Designing a minibinder for Helicobacter shikimate kinase

How can a small helical protein grip a surface where charged and oily groups sit side by side? This site on Helicobacter shikimate kinase mixes arginines, lysines and acidic residues with phenylalanine, proline and leucines. A binder must cover the nonpolar patches while compensating the polar groups for any water it displaces.

Target sequence: MNSSNIVLIGFMGSGKSTIAKSLYHHTHSLILDSDQIIQNNENLTINEIFSQKGEQYFRNLEKEFCAFISKNIQHCIISTGGGMPIFCNVKQMGKVFFLDIDFENILSRLNDNEVSTRPLFQDKDKAFKLYLQRLQIYKDSAHFCINANADIPTITKEILNSL

Starting binder, 83 residues: SEAQEWAALLLEAIEEDGGKEYYEYYESAYDFLILYQDADPQTREAAELLYEAASNGDFDRLKEAAKAMTTEEGMKEFLKKYN

Modelled complex:
């Protein structure tokens, strides 16, 4: 286990990018965002990767990212795509913090376009069932669960105190 | 059925958007597979084929599967064609 990295996991809308930036300002550790790095290296958006090359190709890129970080990167902040904990052992990259935001707050942070393109969000009971299932995966994948309903300074302090 | 209603919502999203948000369609197909993995064999097989199309970037088949799954007859015909 590469214990020198801070690894952030959680749902879309959980604040991973915002918290990473706050941690950067406190630690001066660089932020490595898996989805941004993959898109930049492929010169394709995530949508294009899936539609042109398929899921397995993308998951292999995620696994390669995870392996590379584990072997070669220290003292960084790793912000992960929401699916990465499902398909990769994220604990090998560093200390894993799950940004635990409740279902209602996830819904309130989604924009209208995201709601209209995911039929699941039109059926809140089904969305909640899937949320609970993914919640368990995130909890099992993390060393620490952080209450991400709190404000940014509170979340940042809690993460720094658990290093 | 709930599966047929969900398929109709997915088809509506695909048709409104025209394929632009492909990752979201893939996520929806994955979620559908998870929700209905213990359903009757016909629904489960249809969910598996929907997910396979999404996973392979096969947008035309993804749309065909979603449309077929909106009715029991459509689902049966789709399974005959692709099983």

All structures here, and all verdicts on whether binding rises, falls or holds, are computed rather than measured. Each mutant is compared with the baseline, meaning the best design so far.

1. What is the expected affinity change for the Y22F mutant? None to speak of, so the baseline keeps Tyr22. In binder helix 2, either ring rests against target Phe50 and Ser51 while the backbone hydrogen-bonds to target Asn47. A few contacts shift elsewhere, but the hydroxyl appears dispensable.

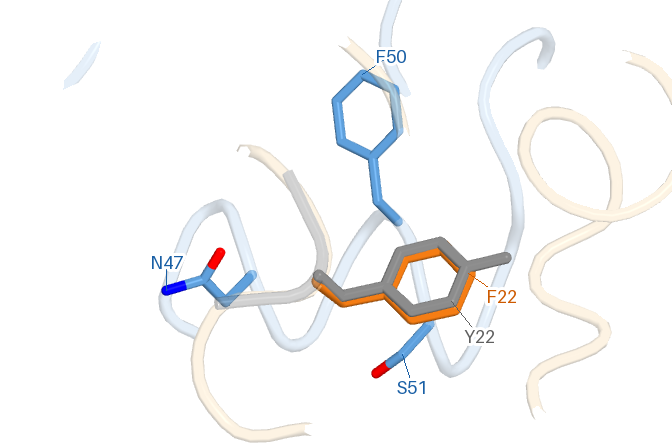
Y22F, with the old side chain in gray, the new one in orange, and target Asn47, Phe50 and Ser51 in blue. In every panel, a dashed line is a polar contact in that particular model; the text counts only contacts that most of the models share.

2. If we make K20L, do we lose predicted affinity? Yes, it falls sharply. Binder Lys20 lies in a loop and only grazes target Asn47, yet the mutant cannot be placed reliably on the target. That slight contact does not explain the loss; perhaps an oily side chain disturbs the loop.

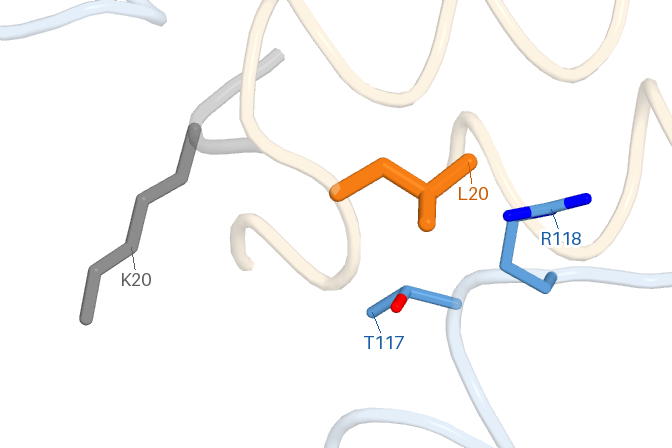
K20L overlaid on the baseline pose, with target Thr117 and Arg118.

3. Is the binder predicted to bind better with I34L? No, worse. Ile34 in binder helix 2 leans on target Leu130, whereas the mutant has no dependable binding mode. Leucine is just as large and similarly oily, so the different position of its branch may be what matters.

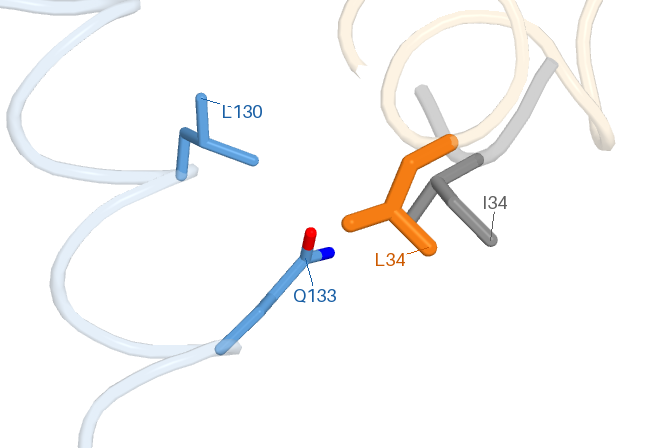
I34L beside target Leu130 and Gln133.

4. What binding outcome is expected for K20D relative to the baseline? It is likely to be severely impaired. Aspartate replaces the loop lysine that brushes target Asn47, and the modelled complex becomes uncertain. Since both an oily and an acidic replacement fare badly, the loop may depend on lysine's positive charge or backbone preferences.

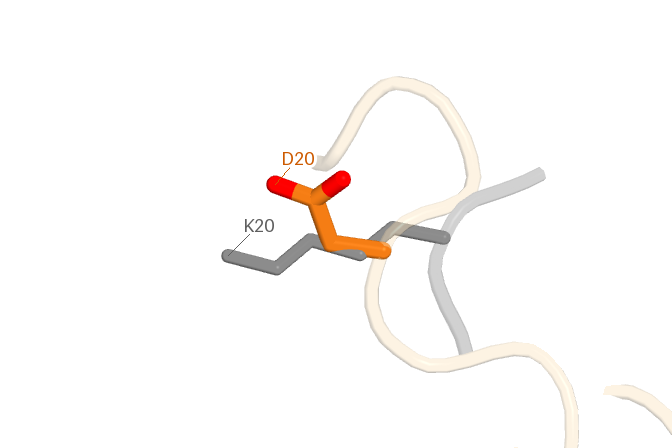
K20D, with no target residue near enough to be drawn.

5. Is D31L predicted to make the binder stickier? No, far less sticky. Asp31 in binder helix 2 forms salt bridges with target Arg118 and Arg134 and touches target Leu120 and Leu130. The mutant has no trustworthy pose to inspect, but leucine cannot pair with arginine, so the missing charge is a plausible cause.

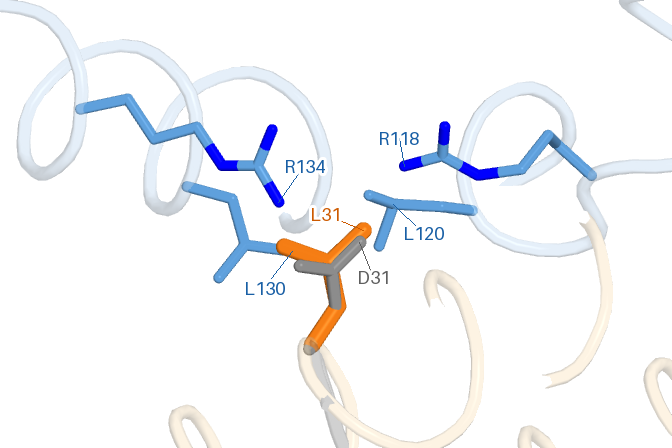
D31L overlaid on the baseline pose, among target Arg118, Leu120, Leu130 and Arg134.

6. Does Y26S leave the computed affinity intact? No, it drops steeply. Tyr26 in binder helix 2 lies against target Phe50 and Glu55 and hydrogen-bonds to target Glu55 and Arg59. Serine keeps a hydroxyl but probably lacks the surface and reach for either job, and no reliable complex emerges.

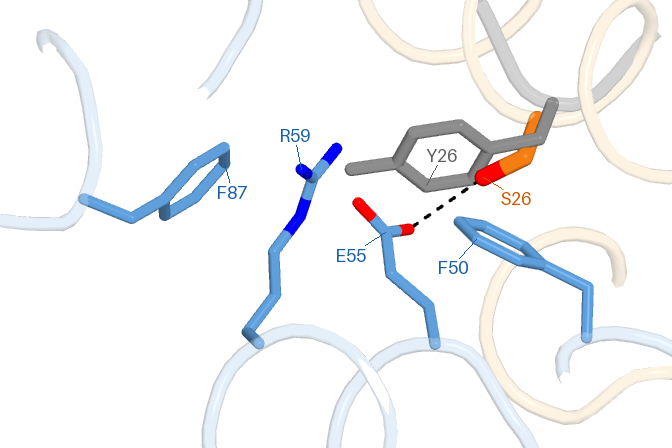
Y26S with target Phe50, Glu55, Arg59 and Phe87.

7. What affinity change is expected for E27D? A large decrease. Glu27 in binder helix 2 lies along target Arg118 and pairs with both that residue and target Arg134. The mutant's placement is unresolved. Aspartate has the same charge but is one methylene shorter, which suggests that the carboxylate's reach matters.

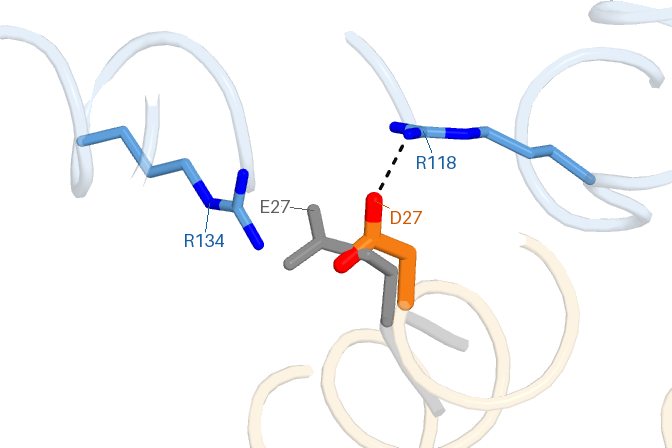
E27D with target Arg118 and Arg134.

8. If we make I34V, do we lose predicted affinity? No, it is kept, and Ile34 stays in the baseline. Valine still meets target Leu130, although binder Leu10 loses touch with target Pro119. Valine and isoleucine both branch at the beta carbon, unlike leucine, so shape may count for more than size here.

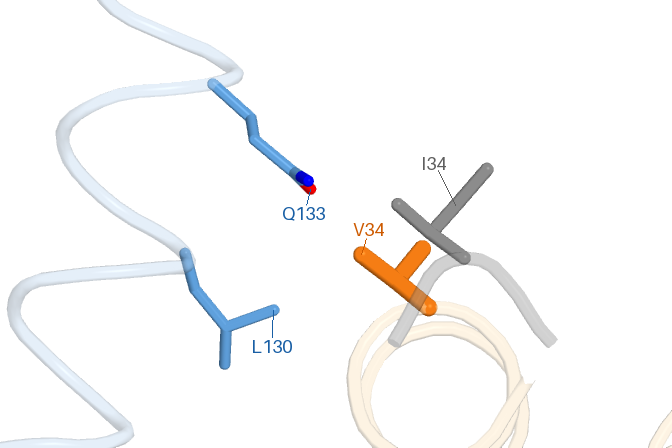
I34V beside target Leu130 and Gln133.

9. Is the binder predicted to bind better with E24S? Yes, better, and this mutant becomes the baseline. Glu24 in binder helix 2 presses against target Thr117 and Arg118, forming a salt bridge with the latter. Ser24 instead hydrogen-bonds to Thr117, and binder Tyr25 settles against that same threonine. The smaller side chain may allow a closer fit that outweighs the lost salt bridge.

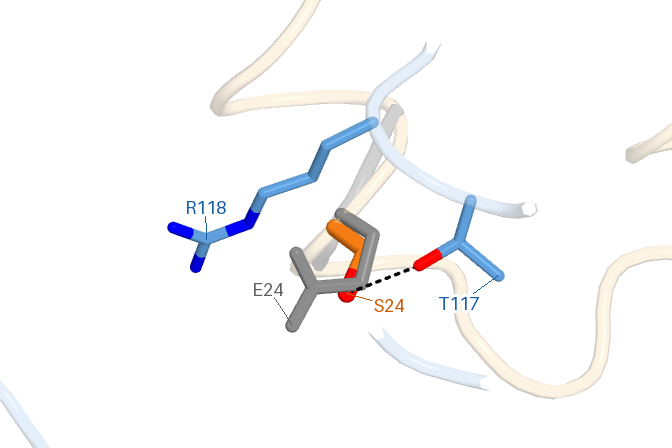
E24S with target Thr117 and Arg118.

10. What binding outcome is expected for L33K relative to the baseline? It is likely comparable, and the replacement is not kept. Neither residue at this helix 2 position makes lasting contact with the target, which may explain the tolerance. Binder Ser24 gains packing against target Thr117 without evident benefit.

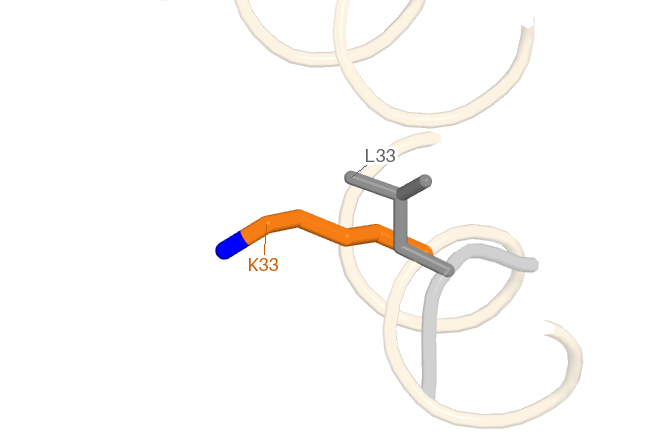
L33K, with no target residue near enough to be drawn.

11. Is Y30R predicted to make the binder stickier? Yes, stickier, so it joins E24S in the baseline. Tyr30 in binder helix 2 has no persistent target contact, while Arg30 approaches target Arg59 and Arg134, which should repel it. Binder Ser24 gains packing against target Thr117, and binder Glu27 loses its packing against target Arg118. These contacts do not explain the improvement.

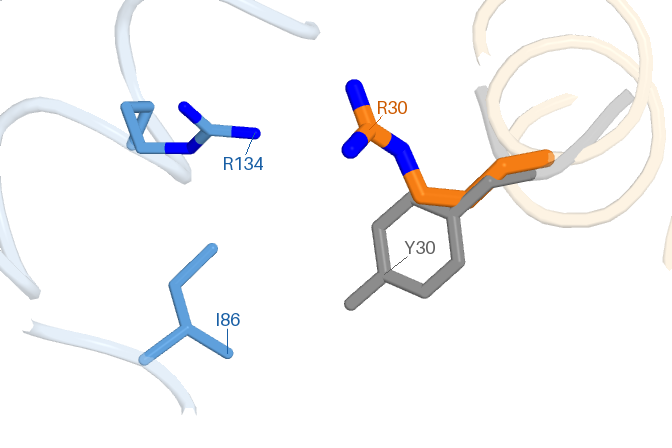
Y30R with target Ile86 and Arg134.

12. Does E2D leave the computed affinity intact? Yes, and the baseline retains Glu2. Both acids form a salt bridge from binder helix 1 to target Lys126, perhaps because the flexible lysine accommodates either length. Aspartate also avoids the like charge of target Asp123, with no clear reward.

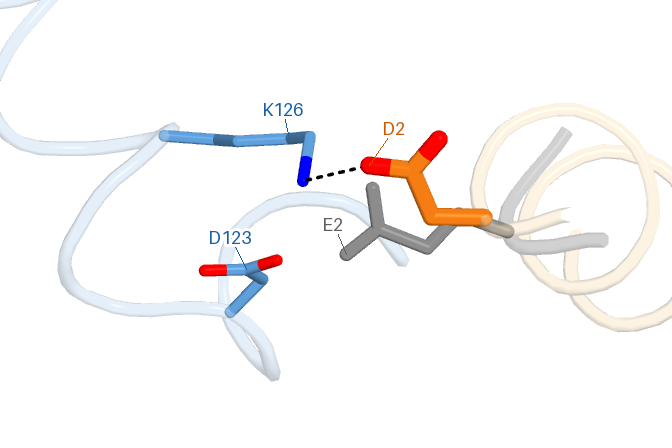
E2D with target Asp123 and Lys126.

13. What is the expected affinity change for E16K? An increase, and the replacement is carried forward. Neither residue at this helix 1 position steadily touches the target. Elsewhere, binder Trp6 gains contact with target Asp123, while binder Ser24 loses its packing against target Thr117. The effect is presumably indirect, possibly a small shift of the helix after the charge reversal.

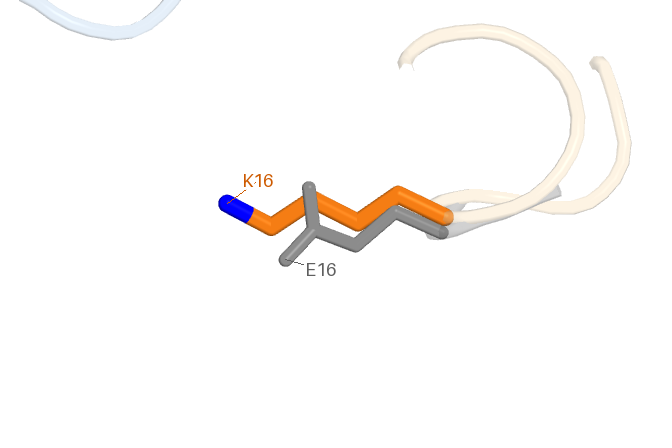
E16K, with no target residue near enough to be drawn.

14. If we make E21Q, do we lose predicted affinity? Yes, it falls, so Glu21 stays. In the baseline, this binder loop residue hydrogen-bonds to target Asn47 and touches target Thr117. Gln21 keeps only the threonine contact, plausibly because a neutral amide accepts hydrogen bonds less strongly than a carboxylate.

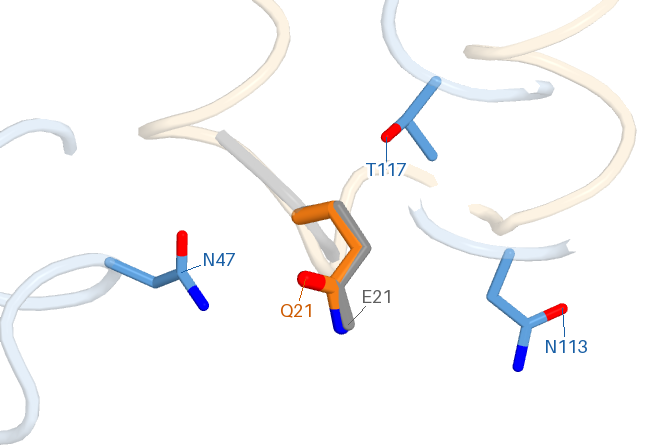
E21Q with target Asn47, Asn113 and Thr117.

15. Is the present baseline predicted to bind better with Y26S? No, far worse, as in the starting design. Binder Ser26 still touches target Phe50 but loses the hydrogen bonds to target Glu55 and Arg59. Binder Glu27 leaves target Arg118 for Arg59 and Arg134, nearing the like charge of Glu55, and binder Lys20 and Tyr23 lose contacts with target Asn47. The tyrosine seems to hold the surrounding interface in register.

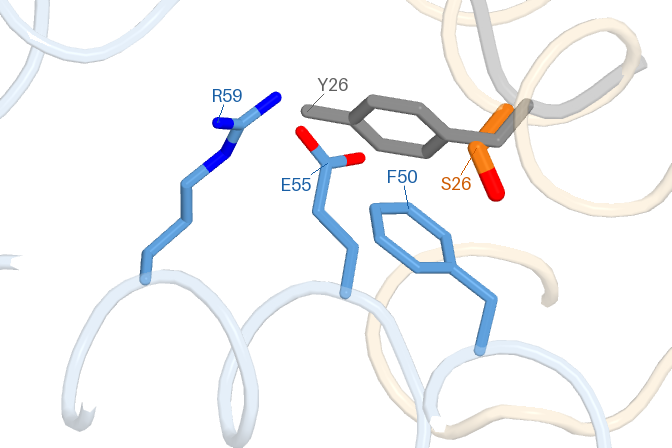
Y26S with target Phe50, Glu55 and Arg59.

The best design overall combines E24S, Y30R and E16K, and is predicted to bind far better than the start.

Final sequence: SEAQEWAALLLEAIEKDGGKEYYSYYESARDFLILYQDADPQTREAAELLYEAASNGDFDRLKEAAKAMTTEEGMKEFLKKYN

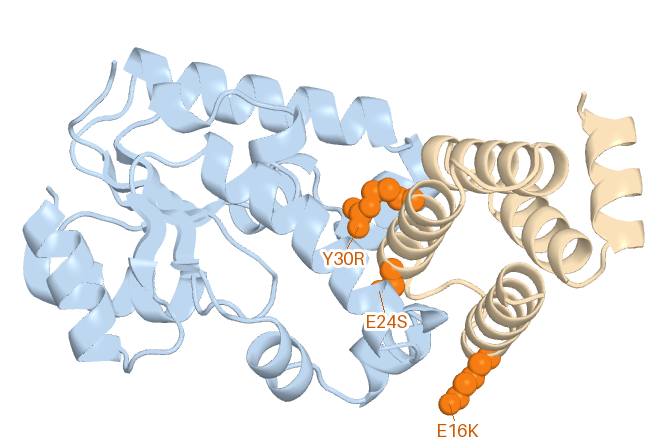
The final complex, with the target in pale blue, the binder in pale orange, and the E16K, E24S and Y30R side chains as orange spheres.

What, then, does this target want? The predictions favor an interface carried by binder helix 2. At one end, aromatic rings at positions 22, 23 and 26 cover target Phe50, with Tyr26 also bonding to target Glu55 and Arg59. In the middle, they favor the long acid Glu27 and the acidic Asp31 near the target's arginines, and a small, polar Ser24 beside target Thr117. At the other end, a beta-branched residue at binder position 34 suits target Leu130.

The predictions also favor keeping Lys20 and Glu21 in the binder loop near target Asn47, and they prefer binder Lys16 and Arg30 for reasons the contacts leave open. They argue against serine at position 26, a shorter acid at 27, leucine at 31 or 34, leucine or aspartate at 20, and a neutral amide at 21.